Designing a minibinder against a Bacteroidota arsenate reductase

This site on a Bacteroidota arsenate reductase mixes hydrophobic side chains with charges of both signs and exposed backbone. A binder has to cover the greasy surface while giving partners to the polar groups that it shields from water. The starting design is a 63-residue minibinder that meets the site with two helices.

Target sequence: MITLLHNPACSKSSCAMDYSLQFPGLAIQTRWYVQDPLSKTELQELVQKLQLPAREIVRITEKDFIAQFGTETLDEETYLDILVQQPQFLQRPILIDGNTAFIGRPPELILDYLSAKAQA

Starting binder: PRNFTEAELEELEDIRLRMLSATQLLGRLTRAARERGEDTGALRAVAIRHIRRTRRRYERVMQ

All structures and binding changes here are computed predictions, not measurements. Each variant is made from the best design so far, called the reference, and compared with it. Substitutions are always in the binder.

Q: Is the D14->E/R28->N variant predicted to bind the target more strongly?

A: Yes, it appears stronger in the prediction. On helix 1, binder D14 only grazes target R105, whereas the longer glutamate forms a salt bridge with it. Binder N28 keeps the arginine's hydrogen bond to the backbone of target K49 but gives up target N99 and Q51. This pairing cannot show which substitution helps. Both are carried into the new reference.

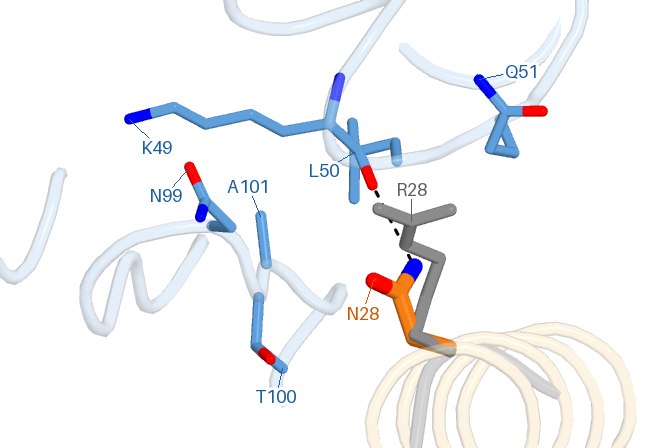
R28->N near target K49, Q51 and N99, with the old side chain gray, the new one orange and target residues blue. These views use one predicted model apiece and draw its polar contacts as dashes; the text follows the consensus of the predictions, so the two can differ.

Q: In which direction does Q24->R shift predicted affinity?

A: Neither; predicted affinity is about the same. Binder Q24, on helix 1, hydrogen bonds to the backbone of target L50 and A101 and rests against L50, L52 and F102. Arginine instead bonds to the backbone of target Q51 and lies against Q51 and L52, apparently an even trade. The reference stays.

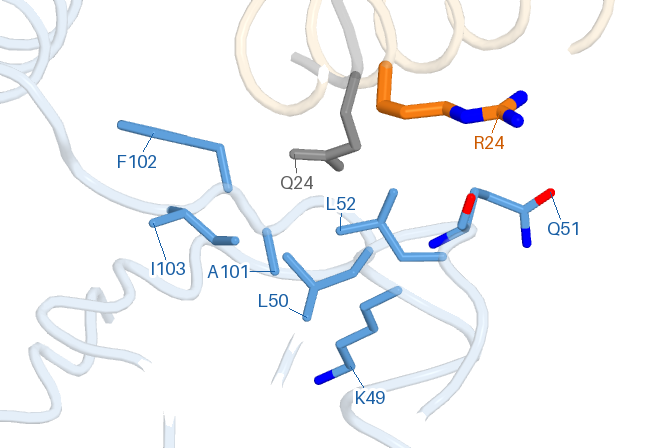
Q24->R beside target L50, Q51, L52, A101 and F102.

Q: If we swap in L43->E, does the binder hold on any differently?

A: Not really; the modelled hold is much as before. On helix 2, binder L43 lies against target Y113, A116 and K117, and glutamate still meets Y113 and A116. The position may be exposed enough to keep a charge in water. Leucine is retained.

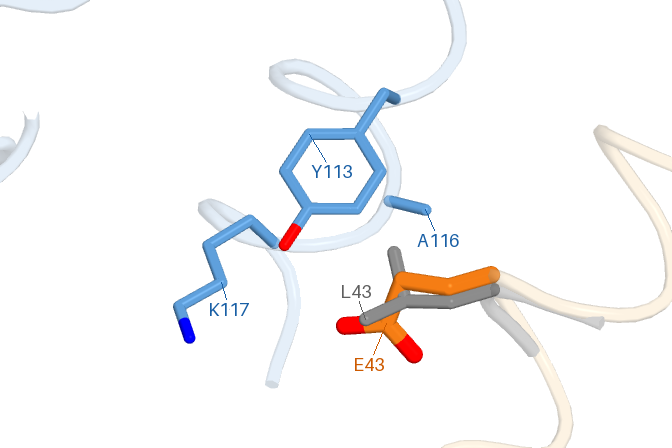
L43->E with target Y113, A116 and K117.

Q: Is R53->Y expected to strengthen binding?

A: No, predicted binding is comparable. Binder R53, on helix 2, only brushes target E108 and D112, and tyrosine finds no lasting contact, so there seems little to lose. The reference is unchanged.

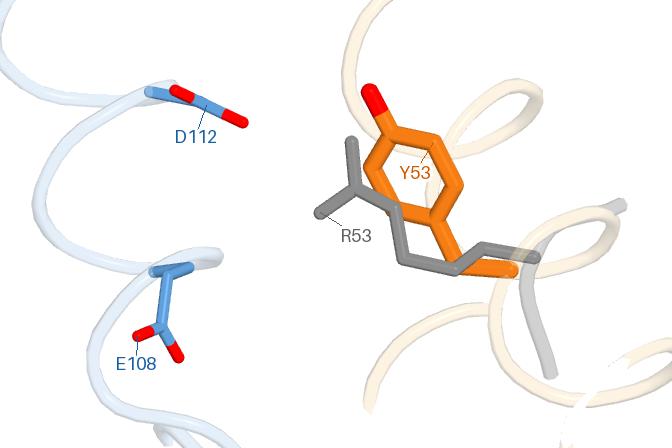
R53->Y with target E108 and D112.

Q: Which way does R49->Y move affinity?

A: Neither way; computed affinity is essentially unchanged. Arginine and tyrosine at this helix 2 position both make only glancing contact with target D112. The reference keeps R49.

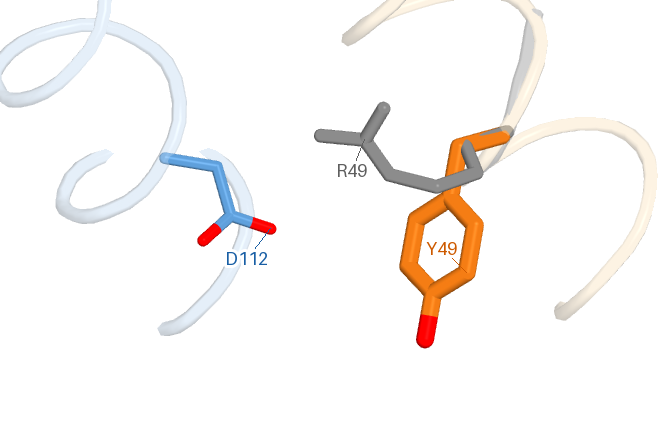
R49->Y with target D112.

Q: Does L25->M/V46->H change the binder's hold?

A: Yes, it is predicted to hold far less well. On helix 1, binder M25 keeps leucine's contacts with target F102 and Y113 and adds L109. On helix 2, binder H46 sits against target D112, as valine does. Nearby hydrogen bonds rearrange: binder Q24 switches from the backbone of target A101 to I103, and binder N28 from target K49 to A101. The new side chains may unsettle the fit, but neither can be blamed alone. Both are dropped.

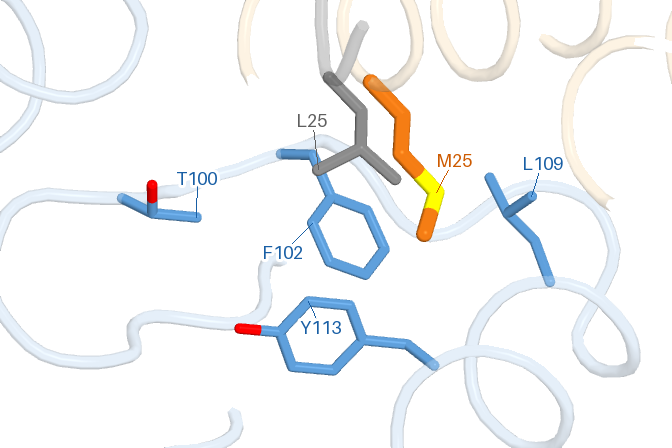
L25->M among target T100, F102, L109 and Y113.

Q: Is the S21->W/H50->V variant predicted to bind more tightly?

A: No, its predicted binding is much weaker. Binder S21, on helix 1, hydrogen bonds to the backbone of target I103; the bulky tryptophan reaches target Q91 but loses that bond. Binder H50, on helix 2, lies against target E108 and L109 and hydrogen bonds to D112, while valine meets only target P106. Either lost bond could matter, and the reference stands.

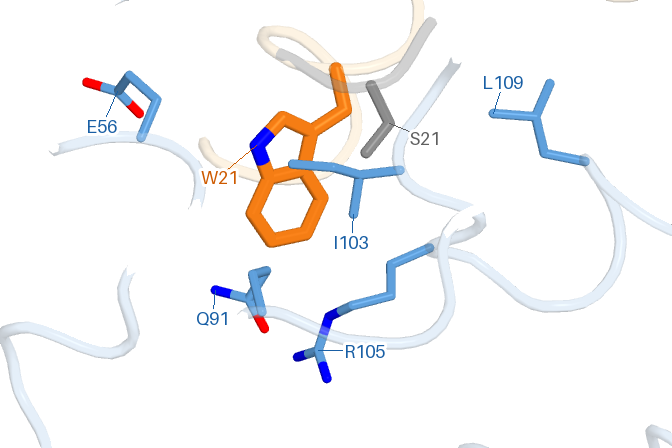
S21->W near target Q91, I103 and R105.

Q: In which direction does A22->L shift affinity?

A: Upward; predicted affinity rises. Binder A22, on helix 1, hardly reaches target L109, whereas leucine settles against it, plausibly burying more hydrophobic surface. Nearby, binder L17 gains contact with target I103, and binder Q24 moves from the backbone of target L50 to that of Q51. This variant becomes the reference.

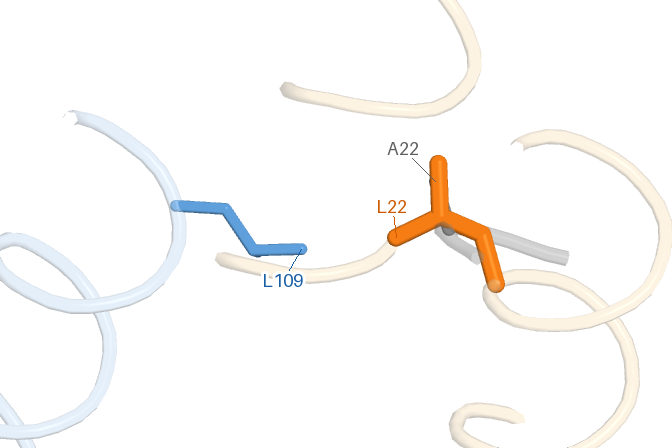
A22->L with target L109.

Q: If we swap in R18->A/Q24->R, is the hold any different?

A: Not really; the predicted hold is similar. Alanine removes the contacts of binder R18, on helix 1, with target R105 and P106, but also removes a positive charge close to the positive R105. These effects may cancel. Binder R24 engages target Q51 just as glutamine does. Neither substitution is kept.

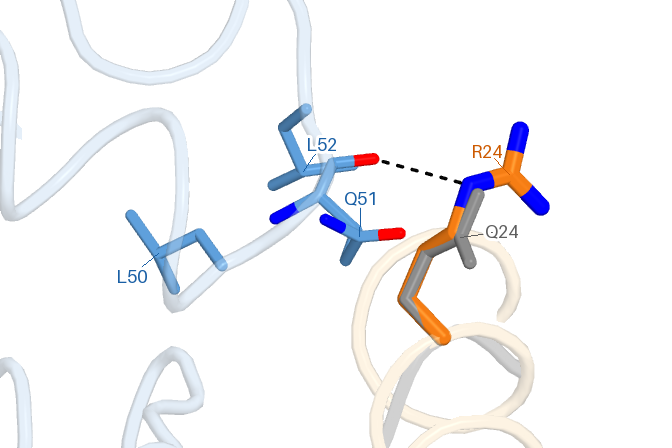
Q24->R beside target L50, Q51 and L52.

Q: Is L25->I/L43->F expected to bind more strongly?

A: No, it is expected to bind far more weakly. Binder I25 stays on target F102 and adds L109. Binder F43 keeps target Y113 but trades A116 and K117 for L109 and D112. Binder Q24 also loses its bond to the backbone of target Q51, suggesting a shifted fit that this variant cannot assign to either substitution. The reference stays.

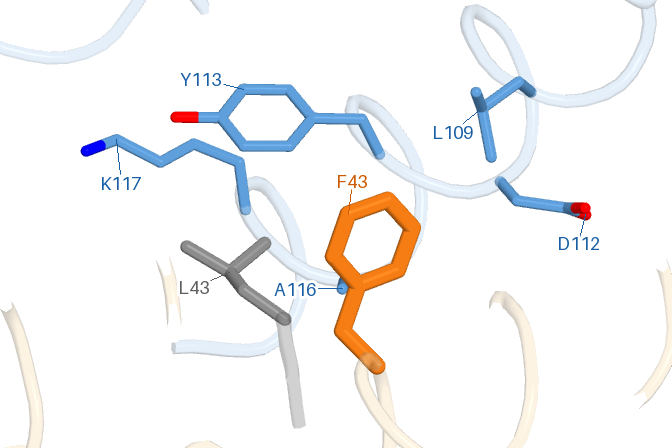
L43->F among target L109, D112, Y113, A116 and K117.

Q: Which way does R36->Y/R53->K shift affinity?

A: Neither way; modelled affinity stays about level. Binder R36, on helix 1, skims target N99, and in this reference binder R53 forms a salt bridge with target D112. Neither replacement keeps a stable contact, so that bridge seems dispensable. Both arginines remain.

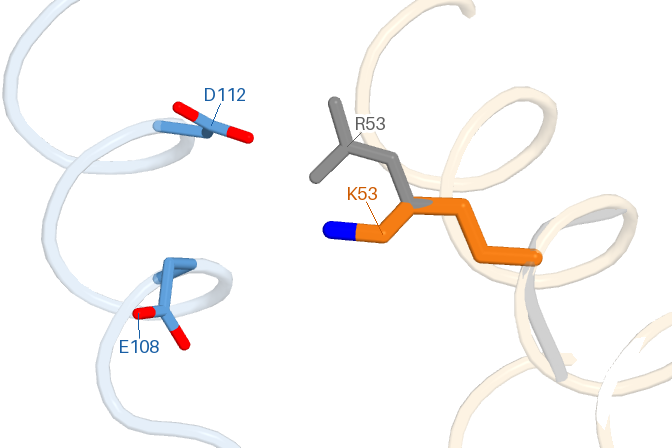
R53->K with target E108 and D112.

Q: With R16->E/R31->L, does the binder hold on differently?

A: Yes, it loses much of its predicted hold. On helix 1, binder R16 forms a salt bridge with target E56, and binder R31 lightly touches target Q51. Both contacts vanish, as do the hydrogen bonds from binder Q24 and N28 to the target backbone. Placing a negative charge near target E56 is a likely cause, though it is not tested alone. The pair is discarded.

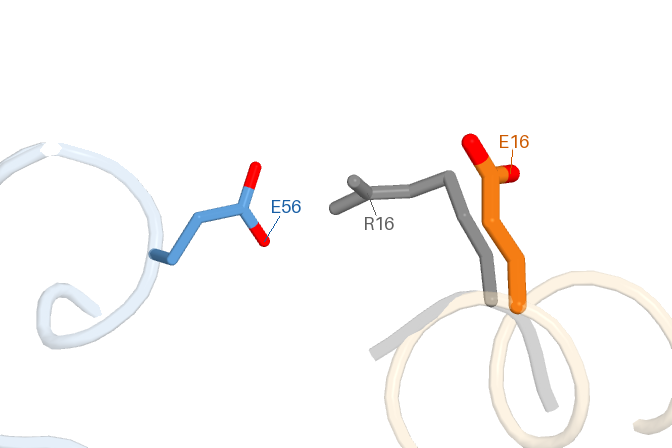
R16->E with target E56.

Q: Is E14->D predicted to improve binding?

A: No, it appears comparable in the prediction. Here the shorter aspartate also forms the salt bridge with target R105. This hints that R28->N supplies the earlier gain, although the reference has since changed. Binder E14 stays.

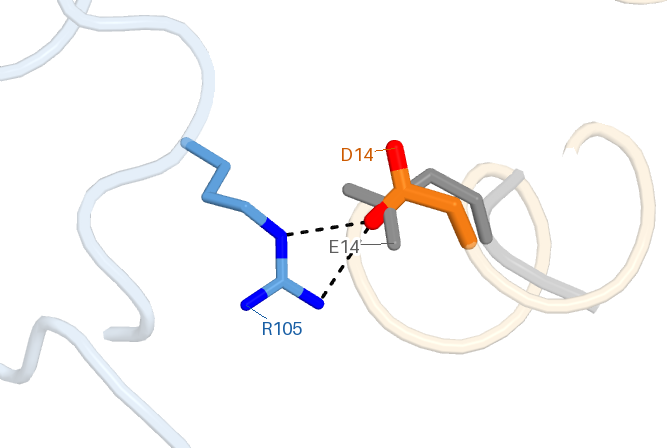
E14->D with target R105.

Q: In which direction does R16->K/L25->N move affinity?

A: Downward; predicted affinity drops sharply. In the reference, binder R16 pairs with target E56 and binder L25 rests on target F102. The variant cannot be placed reliably, so its contacts are unknown. Lysine preserves the charge, which makes a polar asparagine beside target F102 the likelier, but unproven, cause. Neither is adopted.

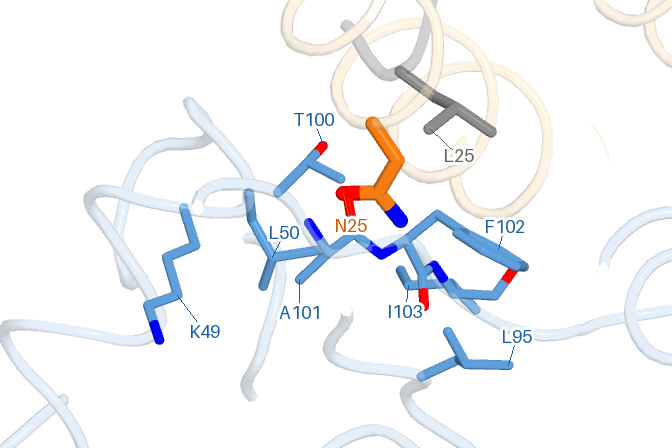
L25->N, overlaid on the reference pose, near target L50, T100, A101 and F102.

Q: If we swap in L25->I alone, does the hold change?

A: Yes, the computed hold is far weaker. Isoleucine still meets target F102 and adds T100, but binder Q24 again loses its bond to the backbone of target Q51. Isoleucine branches closer to the backbone than leucine, so shape probably matters as well as hydrophobicity. This substitution could by itself explain the L25->I/L43->F result. Leucine stays.

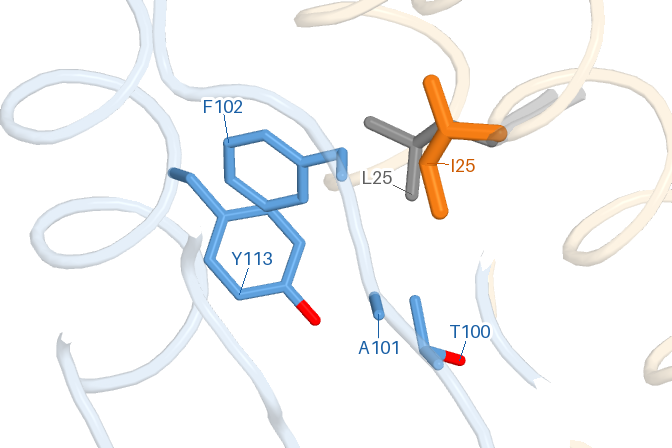
L25->I near target T100, A101, F102 and Y113.

Q: Is the R36->M variant predicted to bind more strongly?

A: No, predicted binding is about equal. The faint contact of binder R36 with target N99 disappears, and binder N28 moves its hydrogen bond from the backbone of target K49 to that of N99, seemingly at little cost. The reference is unchanged.

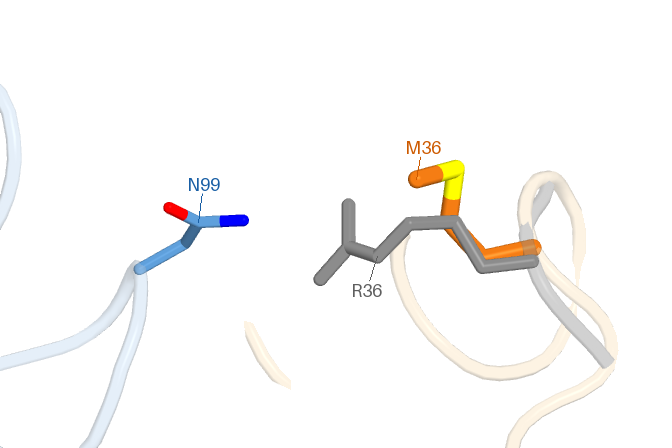
R36->M with target N99.

Q: Which way does Q24->V shift affinity?

A: Downward; affinity is predicted to fall. Valine still touches target Q51, but its side chain cannot make glutamine's hydrogen bond to the backbone there. Binder N28 also loses its bond to target K49. Since arginine is tolerated, position 24 appears to need a long hydrogen bond donor. Glutamine is retained.

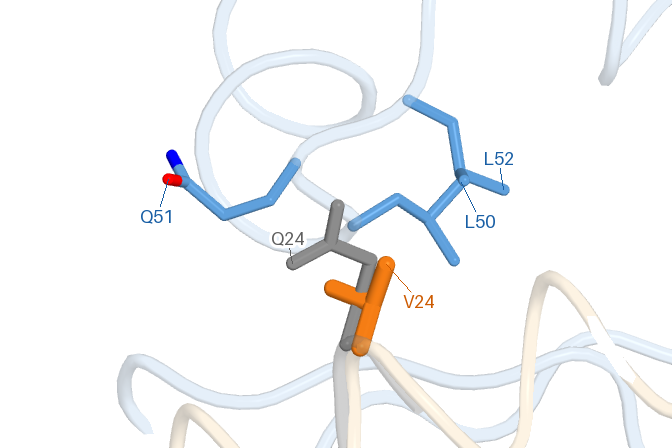
Q24->V beside target L50, Q51 and L52.

Q: Does H50->I alter the binder's hold?

A: Yes, the predicted hold weakens greatly. Binder H50 rests on target E108 and L109 and hydrogen bonds to D112. No dependable arrangement emerges for the variant, so contacts cannot settle the cause, but isoleucine has no polar group to offer target D112. Histidine stays.

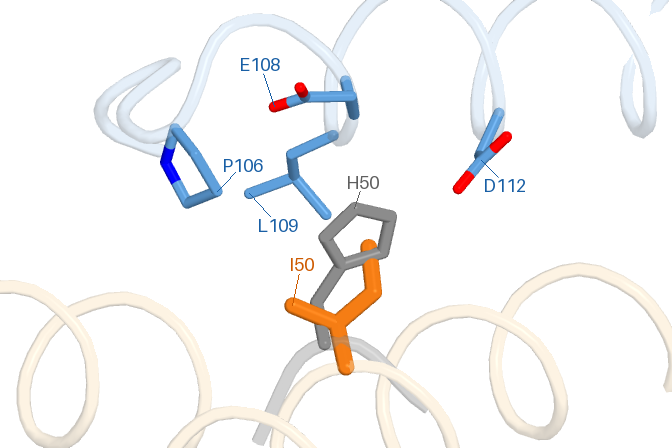
H50->I with target P106, E108, L109 and D112.

Q: Is L22->F/H50->M expected to tighten binding?

A: No, modelled binding is far weaker. Binder F22 meets target L109 as leucine does. Binder M50 keeps target L109 but loses E108 and the hydrogen bond to D112, and the salt bridge from binder R53 to target D112 also goes. Losing histidine fits the other results at position 50, though the larger F22 may contribute. Neither is kept.

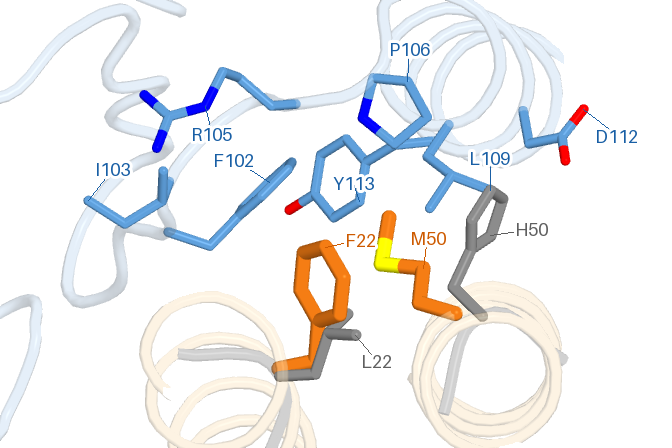
H50->M and L22->F near target F102, P106, L109, D112 and Y113.

The best design carries D14->E/A22->L/R28->N. It is predicted to bind far better than the start, and its interface is modelled with confidence.

Final binder: PRNFTEAELEELEEIRLRMLSLTQLLGNLTRAARERGEDTGALRAVAIRHIRRTRRRYERVMQ

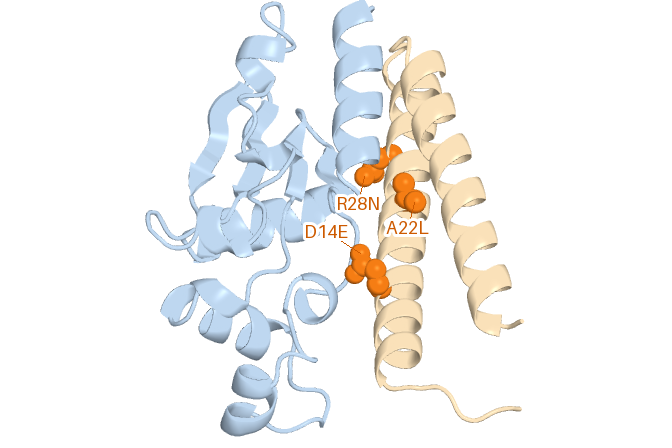
The final complex, with the target pale blue, the binder pale orange and the side chains changed from the start as orange spheres.

For this target, the predictions favor well-fitted hydrophobic side chains on helix 1: leucine at binder position 22 against target L109, and leucine at 25 against target F102. Around them they favor hydrogen bonds to the target backbone, from glutamine or arginine at binder position 24 and, on the evidence of paired substitutions, serine at 21 and asparagine at 28. On helix 2 they favor histidine at 50, which can both lie against target L109 and bond to target D112. A positive residue at binder position 16 probably suits target E56, and either acidic residue at 14 can pair with target R105.

Binder positions 18, 36, 49 and 53 tolerate the replacements tried, and 43 accepts glutamate. The predictions argue against isoleucine at 25, a short nonpolar residue at 24 and a purely hydrophobic residue at 50. Less certainly, they also disfavor methionine or asparagine at 25, bulk at 21 and a reversed charge at 16.